Interviewer: How does a nanobody grip a site where exposed phenylalanines lie among charged and polar groups? The target is L18 ribosomal protein Heart Stopper, from Mesangiospermae.

The target sequence: MEPFTLDVFISKRFVSASVTHRVTCRQVAVAGTNSKDIKAVLRSRSDIPACLAIGRILAERGREGDVYTASYTRRERGKFEGKIRAVVQSLFDNGIDIKVYLD

The starting nanobody, numbered sequentially rather than by an antibody scheme: EVQLVESGGGLVQPGGSLRLSCAASGFDFDYSSMSWVRQAPGKGLEWVAVIRGGNYRTDYVDSVKGRFTISRDNAKKSLYLQMNSLRAEDTAVYYCARVEISSRNGGRLFPVRGQGTLVTVSS

This is the structural model for those sequences.
């Protein structure tokens, strides 16, 4: 049981991800393509490069809050592929271990 | 088009050292997390070490901690494994692999890997 959970929101226009402490429900880190600072450095807000950038930025912010592992549980019928996979892979590549669970 | 070529294996006595190398091409090596995995005779594939592409953090299986060091040279597109204080149980074919995160068991998959290099540790 990891103490932190990863939530990922993917739409046609936006990508957002957050890390939340499982017990207290406090959000430790968040990154989304709609925020001013991230919007300013991205060419696109919902493609694969945007997903990779969100993963990188979230990893940096999570590490500042002492997050080194998190769990991701699929909440919908869907496959672990595409944009969601890109966010999770990018988090791993940037130093946050993600354990993926199926609900 | 993706190629991983391992080298540096050989026969060594217990307590000895070897340095494995892996030359990579055909993909974005600089941002890919890379791993060494091994397969002992008659056994399954065992993860040994990982180095991440984005921040270069490393991790090792407990049995090799303190003895093995994974490193990378992005300019040369190369991955390395320095193996010290080798033991008979380290005998295996060692593979260089790109790490892909999988939904199975929250696990790591190694679908892209080279041909392997044999390390034999024997008196």
């Amino acid at each position: 049981m990891e103490p932190f959970t990863l939530d990922v929101f993917i739409s046609k226009r936006f990508v957002s991800a957050s890390v939340t402490h499982r017990v207290t429900c406090r959000q430790v880190a968040v990154a989304g393509t709609n925020s001013k600072d991230i919007k300013a450095v991205l060419r696109s807000r919902s493609d694969i490069p945007a997903c990779l950038a969100i993963g990188r930025i979230l990893a940096e912010r999570g590490r500042e809050g002492d997050v080194y592992t998190a769990s991701y549980t699929r909440r919908e019928r869907g496959k672990f592929e595409g944009k969601i996979r890109a966010v999770v892979q990018s988090l791993f590549d940037n130093g946050i271990d993600i354990k993926v669970y199926l609900d | 088009e993706v190629q991983l070529v391992e080298s540096g294996g050989g026969l060594v006595q217990p307590g000895g050292s070897l340095r494995l190398s892996c030359a990579a091409s055909g993909f974005d090596f600089d941002y890919s997390s890379m791993s060494w995995v091994r397969q002992a005779p008659g056994k399954g594939l065992e993860w040994v070490a990982v180095i991440r592409g984005g921040n270069y953090r490393t991790d090792y299986v407990d049995s090799v901690k303190g003895r093995f060091t994974i490193s990378r040279d992005n300019a040369k597109k190369s991955l390395y494994l320095q193996m010290n204080s080798l033991r008979a149980e380290d005998t295996a074919v060692y593979y260089c692999a790109r790490v892909e995160i999988s939904s199975r068991n929250g696990g790591r998959l190694f679908p892209v890997r080279g041909q392997g290099t044999l390390v034999t540790v024997s008196s």

Designer: It has to cover the greasy rings while leaving their polar neighbours water or hydrogen-bond partners. Every structure and outcome here is computed rather than measured.

Interviewer: Take tryptophan in place of Ile101 and asparagine in place of Arg108, in the binder's CDR3 loop.

Designer: Both original residues touch target Phe92. Ile101 also meets target Phe80 and Gln89, and its backbone hydrogen-bonds to Arg85 and Gln89. The design comes out behind in the prediction, with no reliable placement. Tryptophan may be too bulky, though either replacement could be responsible.

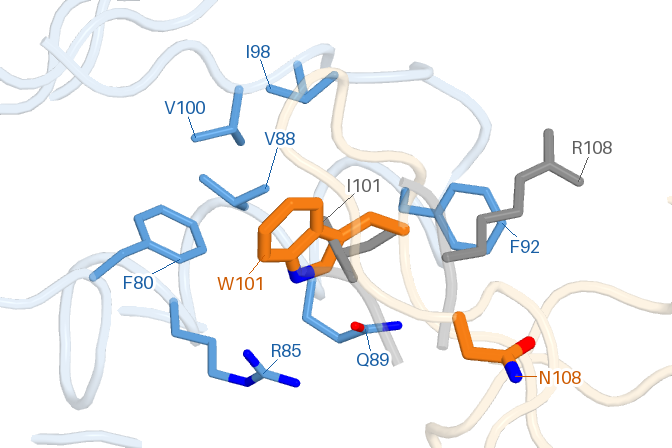
Tryptophan in place of Ile101 and asparagine in place of Arg108 near target Phe80 and Phe92, with old side chains gray, new ones orange and target residues blue. In every panel, a dashed line is a polar contact in that particular model; some don't hold up in repeat predictions, and the text doesn't count them.

Interviewer: What about methionine in place of Arg52, with glutamine in place of Ile101?

Designer: Arg52, in CDR2, touches target Phe92 and Asp93, hydrogen-bonds to the Phe92 backbone and forms a salt bridge with Asp97. This also comes out behind the start, and its docking is uncertain. Losing either the charge pair or isoleucine's greasy surface might explain it.

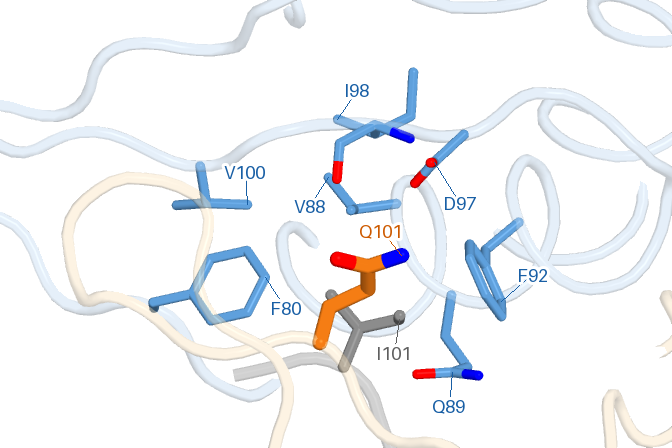
Glutamine in place of Ile101, near target Phe80, Gln89 and Phe92.

Interviewer: And threonine in place of Asn105?

Designer: That CDR3 asparagine only grazes target Val100. The prediction puts threonine far ahead, making this the best design so far. It brushes target Val100 and Leu102, while binder Ser103 leaves target Phe80. Its methyl group may suit those nonpolar neighbours, but such light contacts hardly explain so large a gain.

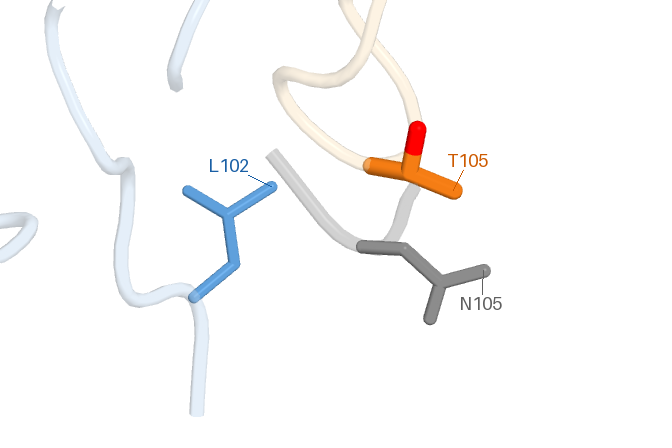
Threonine in place of Asn105 near target Leu102, with the old binder laid onto the new pose.

Interviewer: How about isoleucine in place of Tyr31 and serine in place of Asn55?

Designer: Tyr31, in CDR1, skims target Asp93. Asn55, in CDR2, rests against target Arg63 and Asn94, hydrogen-bonding to the latter's backbone. The pair comes out ahead, and both are kept alongside Thr105. Isoleucine still skims Asp93 and serine retains only the packing against Asn94, so the contacts leave the gain unexplained.

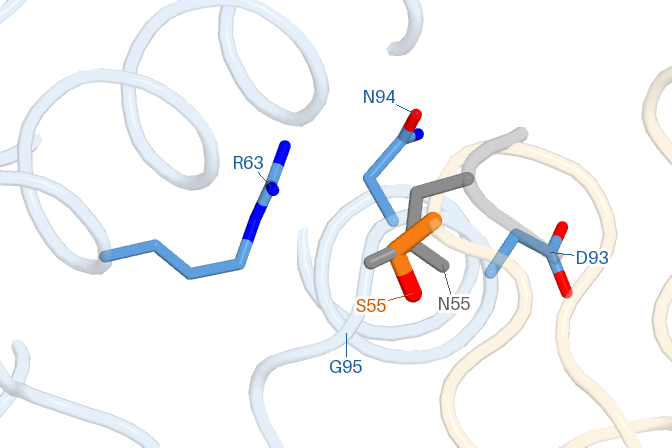
Serine in place of Asn55, near target Arg63 and Asn94.

Interviewer: What happens with lysine in place of Ser33 and glutamate in place of Gly106?

Designer: Ser33, in CDR1, touches target Phe92 and hydrogen-bonds to Asp93. Gly106, in CDR3, grazes target Phe80, Ile98, Val100 and Leu102. This falls far behind in the prediction, without a dependable pose. One or both sites probably lack room for a long, charged side chain.

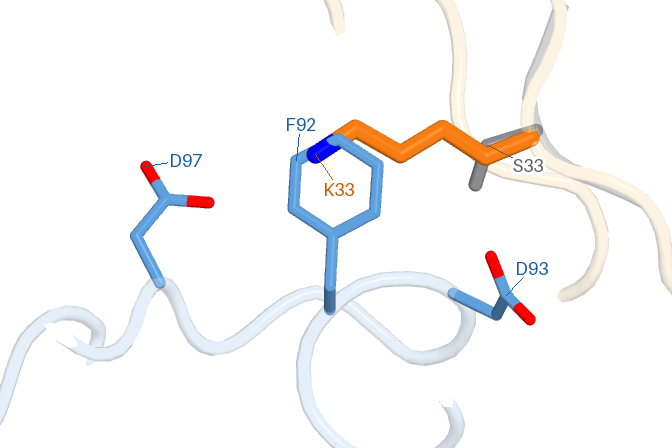
Lysine in place of Ser33, laid onto the earlier pose near target Phe92 and Asp93.

Interviewer: Consider alanine in place of Ser55 and histidine in place of Ser103.

Designer: These serines touch target Asn94 and Glu81 respectively. The design comes out level with the best design so far, which stays. Both contacts persist, histidine also reaches target Arg85, and binder Arg52 gains a hydrogen bond to the target's Phe92 backbone. Neither hydroxyl seems essential.

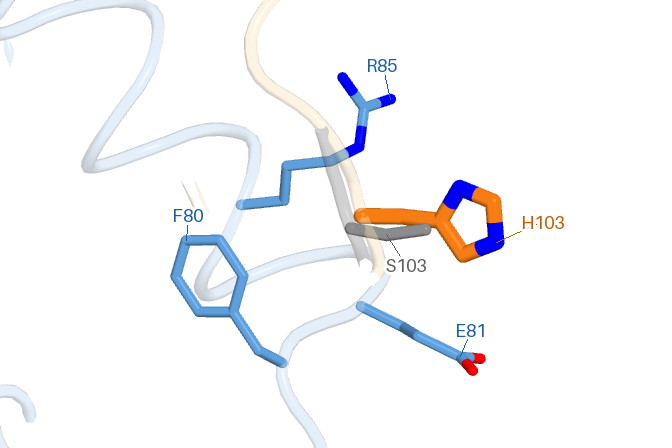
Histidine in place of Ser103, near target Glu81 and Arg85.

Interviewer: And just alanine in place of Ser103, the neighbour of target Glu81?

Designer: The prediction is about even, so serine remains. Alanine leans on target Arg85, binder Ile101 leaves target Phe80, and binder Arg108 loses a salt bridge to target Asp97. Those contacts can apparently shift at little cost.

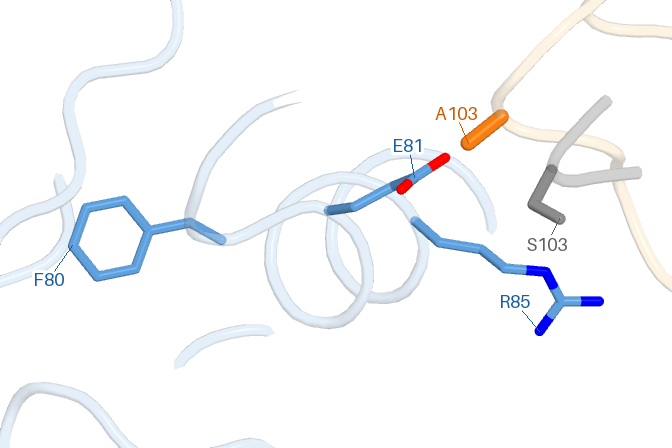
Alanine in place of Ser103, near target Phe80, Glu81 and Arg85.

Interviewer: What of asparagine in place of Gly53 and methionine in place of Arg57, in CDR2?

Designer: Gly53 shares a backbone hydrogen bond with target Asp93. Arg57 bonds to the target's Tyr68 and Gly95 backbones and pairs with Asp97. This comes out level and is not kept. Asparagine preserves the backbone bond and adds a hydrogen bond to target Asn94, while methionine lies against Arg63 and Asn94. The new contacts may offset the lost ones.

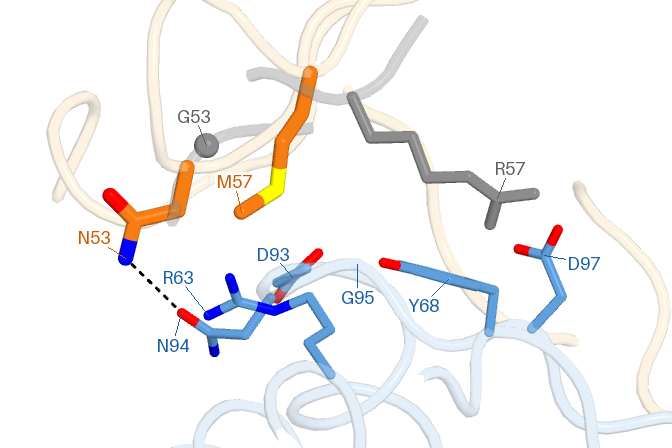
Asparagine in place of Gly53 and methionine in place of Arg57, near target Arg63, Asn94 and Asp97.

Interviewer: How does glutamine fare in place of Arg108?

Designer: The arginine lies against target Phe92 and pairs with Asp97. Glutamine draws level in the prediction and is not adopted. It keeps only the ring contact, suggesting that this salt bridge is dispensable.

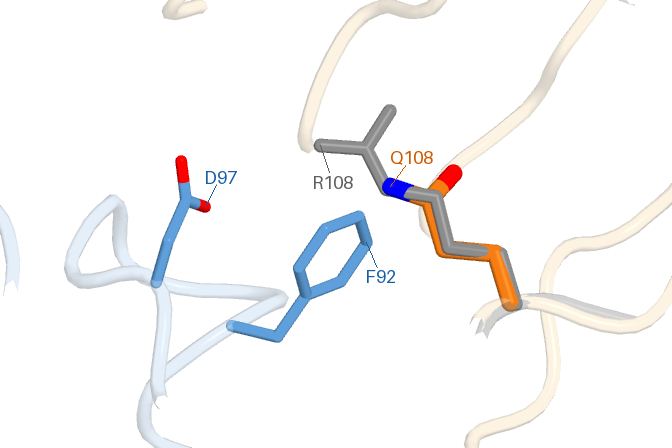
Glutamine in place of Arg108, near target Phe92 and Asp97.

Interviewer: And glutamate in place of Ile101?

Designer: Isoleucine sits against target Phe80, Gln89 and Phe92. This single replacement comes out far behind, with no trustworthy placement. Burying a carboxylate beside the rings would probably strip away its water without compensation.

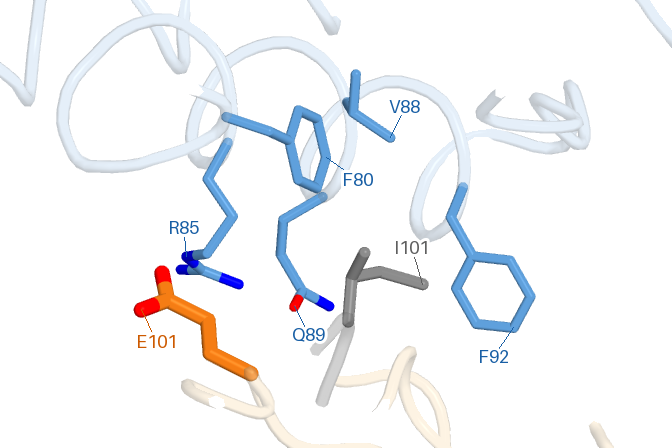
Glutamate in place of Ile101, laid onto the earlier pose near target Phe80 and Phe92.

Interviewer: Suppose there is tryptophan in place of Ser103 and phenylalanine in place of Arg104.

Designer: Ser103 touches target Glu81, and Arg104 scarcely reaches target Leu102. The prediction puts this behind. Both rings meet target Arg74, and tryptophan also contacts Tyr72, Glu81, Ile84 and Arg85. However, binder Ile101 loses target Phe80 and its bond to Arg85, so the added bulk may pull CDR3 out of position.

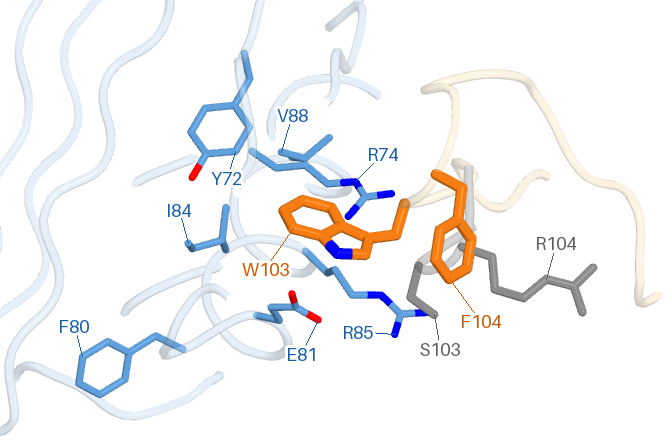
Tryptophan in place of Ser103 and phenylalanine in place of Arg104, near target Tyr72, Arg74 and Glu81.

Interviewer: What about aspartate in place of Ser102?

Designer: This CDR3 serine just brushes target Phe80. The design comes out level, and serine stays. Nearby contacts rearrange, but aspartate finds no lasting partner, so its charge probably remains in water.

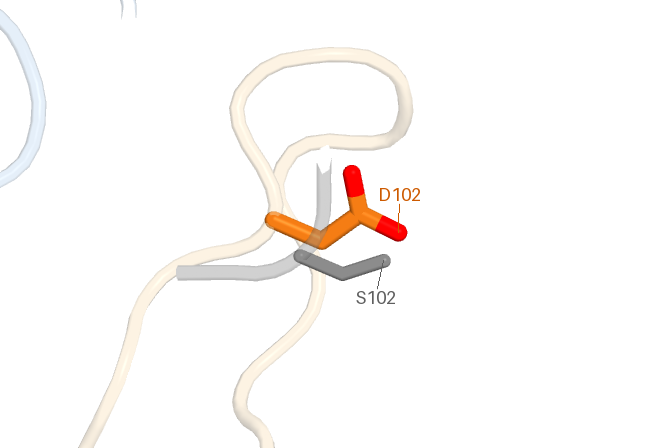
Aspartate in place of Ser102, with no target residue close enough to draw.

Interviewer: And tyrosine in place of Gly53, with isoleucine in place of Gly106?

Designer: Gly53 bonds to the target's Asp93 backbone, and Gly106 skirts the nonpolar patch around target Ile98. The pair lands far behind in the prediction, its docking unresolved. Crowding is plausible: both designs replacing Gly106 fare badly, though neither isolates it.

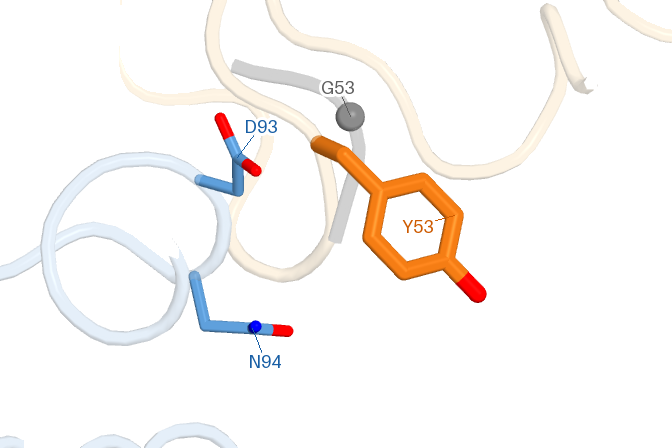
Tyrosine in place of Gly53, laid onto the earlier pose near target Asp93 and Asn94.

Interviewer: Take threonine in place of Ile101 and tyrosine in place of Thr105.

Designer: Ile101 spans target Phe80 and Phe92, while Thr105 lightly touches target Val100 and Leu102. This comes out far behind and lacks a convincing pose. Threonine may offer the rings too little nonpolar surface, or tyrosine may not fit.

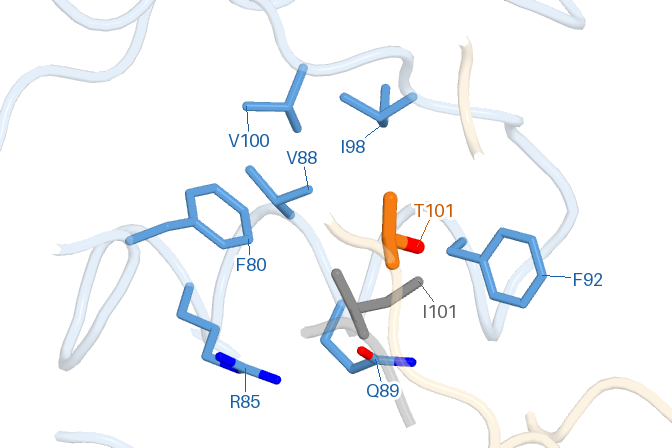
Threonine in place of Ile101, near target Phe80, Gln89 and Phe92.

Interviewer: How about serine in place of Arg57 and isoleucine in place of Thr105?

Designer: Arg57 holds target Tyr68, Gly95 and Asp97, and Thr105 grazes target Val100 and Leu102. The prediction leaves this far behind. Neither new residue keeps steady contact, and binder Gly53 loses its bond to target Asp93. Serine may be too short to find substitute contacts as methionine does, although isoleucine could share the blame.

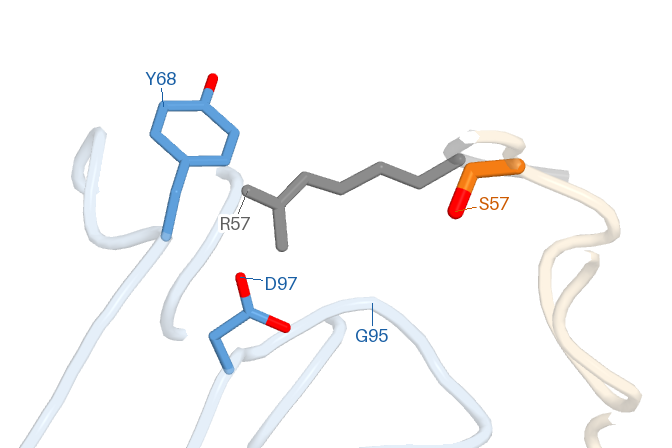
Serine in place of Arg57, near target Tyr68, Gly95 and Asp97.

Interviewer: What about aspartate in place of Tyr56 and tryptophan in place of Arg108?

Designer: Tyr56, in CDR2, has no stable partner, while Arg108 meets target Phe92 and Asp97. This comes out ahead in the prediction, and both are kept. Tryptophan lies against Phe92 without the salt bridge, and aspartate makes no steady contact. Binder Arg52 gains a bond to the target's Phe92 backbone and leaves Asp93. Aromatic packing may help, but the two replacements' effects cannot be separated.

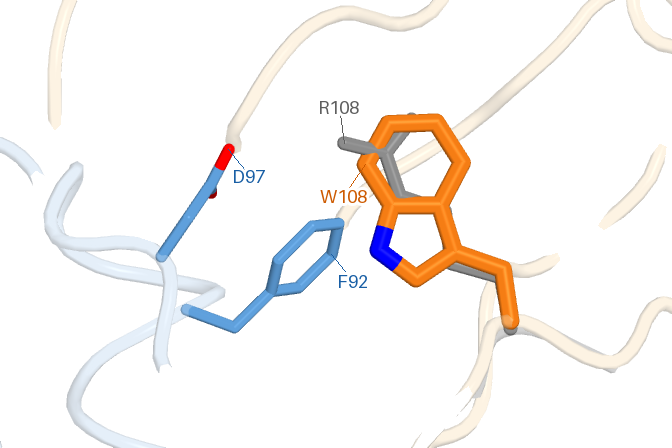
Tryptophan in place of Arg108, near target Phe92 and Asp97.

Interviewer: Which design is best overall?

Designer: The one carrying Ile31, Ser55, Asp56, Thr105 and Trp108, far ahead of the start in the prediction: EVQLVESGGGLVQPGGSLRLSCAASGFDFDISSMSWVRQAPGKGLEWVAVIRGGSDRTDYVDSVKGRFTISRDNAKKSLYLQMNSLRAEDTAVYYCARVEISSRTGGWLFPVRGQGTLVTVSS

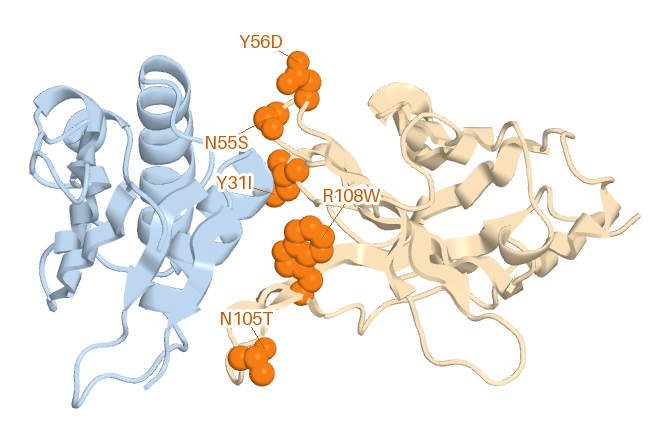
The final complex, with the target pale blue, the binder pale orange and side chains that differ from the start as orange spheres.

Interviewer: So what does this target want from a binder?

Designer: The predictions favor surrounding target Phe92 with the binder's small Ser33, nonpolar Val99 and Ile101, and Arg52 and Trp108. Position 108 needs no charge. Along the polar edge, binder Arg52 and Arg57 pair with target Asp97, while Ser33 and the backbones of Gly53 and Gly54 hydrogen-bond to target Asp93. At binder position 105, threonine is strongly favored over asparagine.

They argue most directly against a negative charge at binder position 101. Less certainly, since the replacements come in pairs, they disfavor bulky or polar residues there, enlarging Ser33 or Gly106, shrinking Arg57 to serine, and placing large rings at both 103 and 104.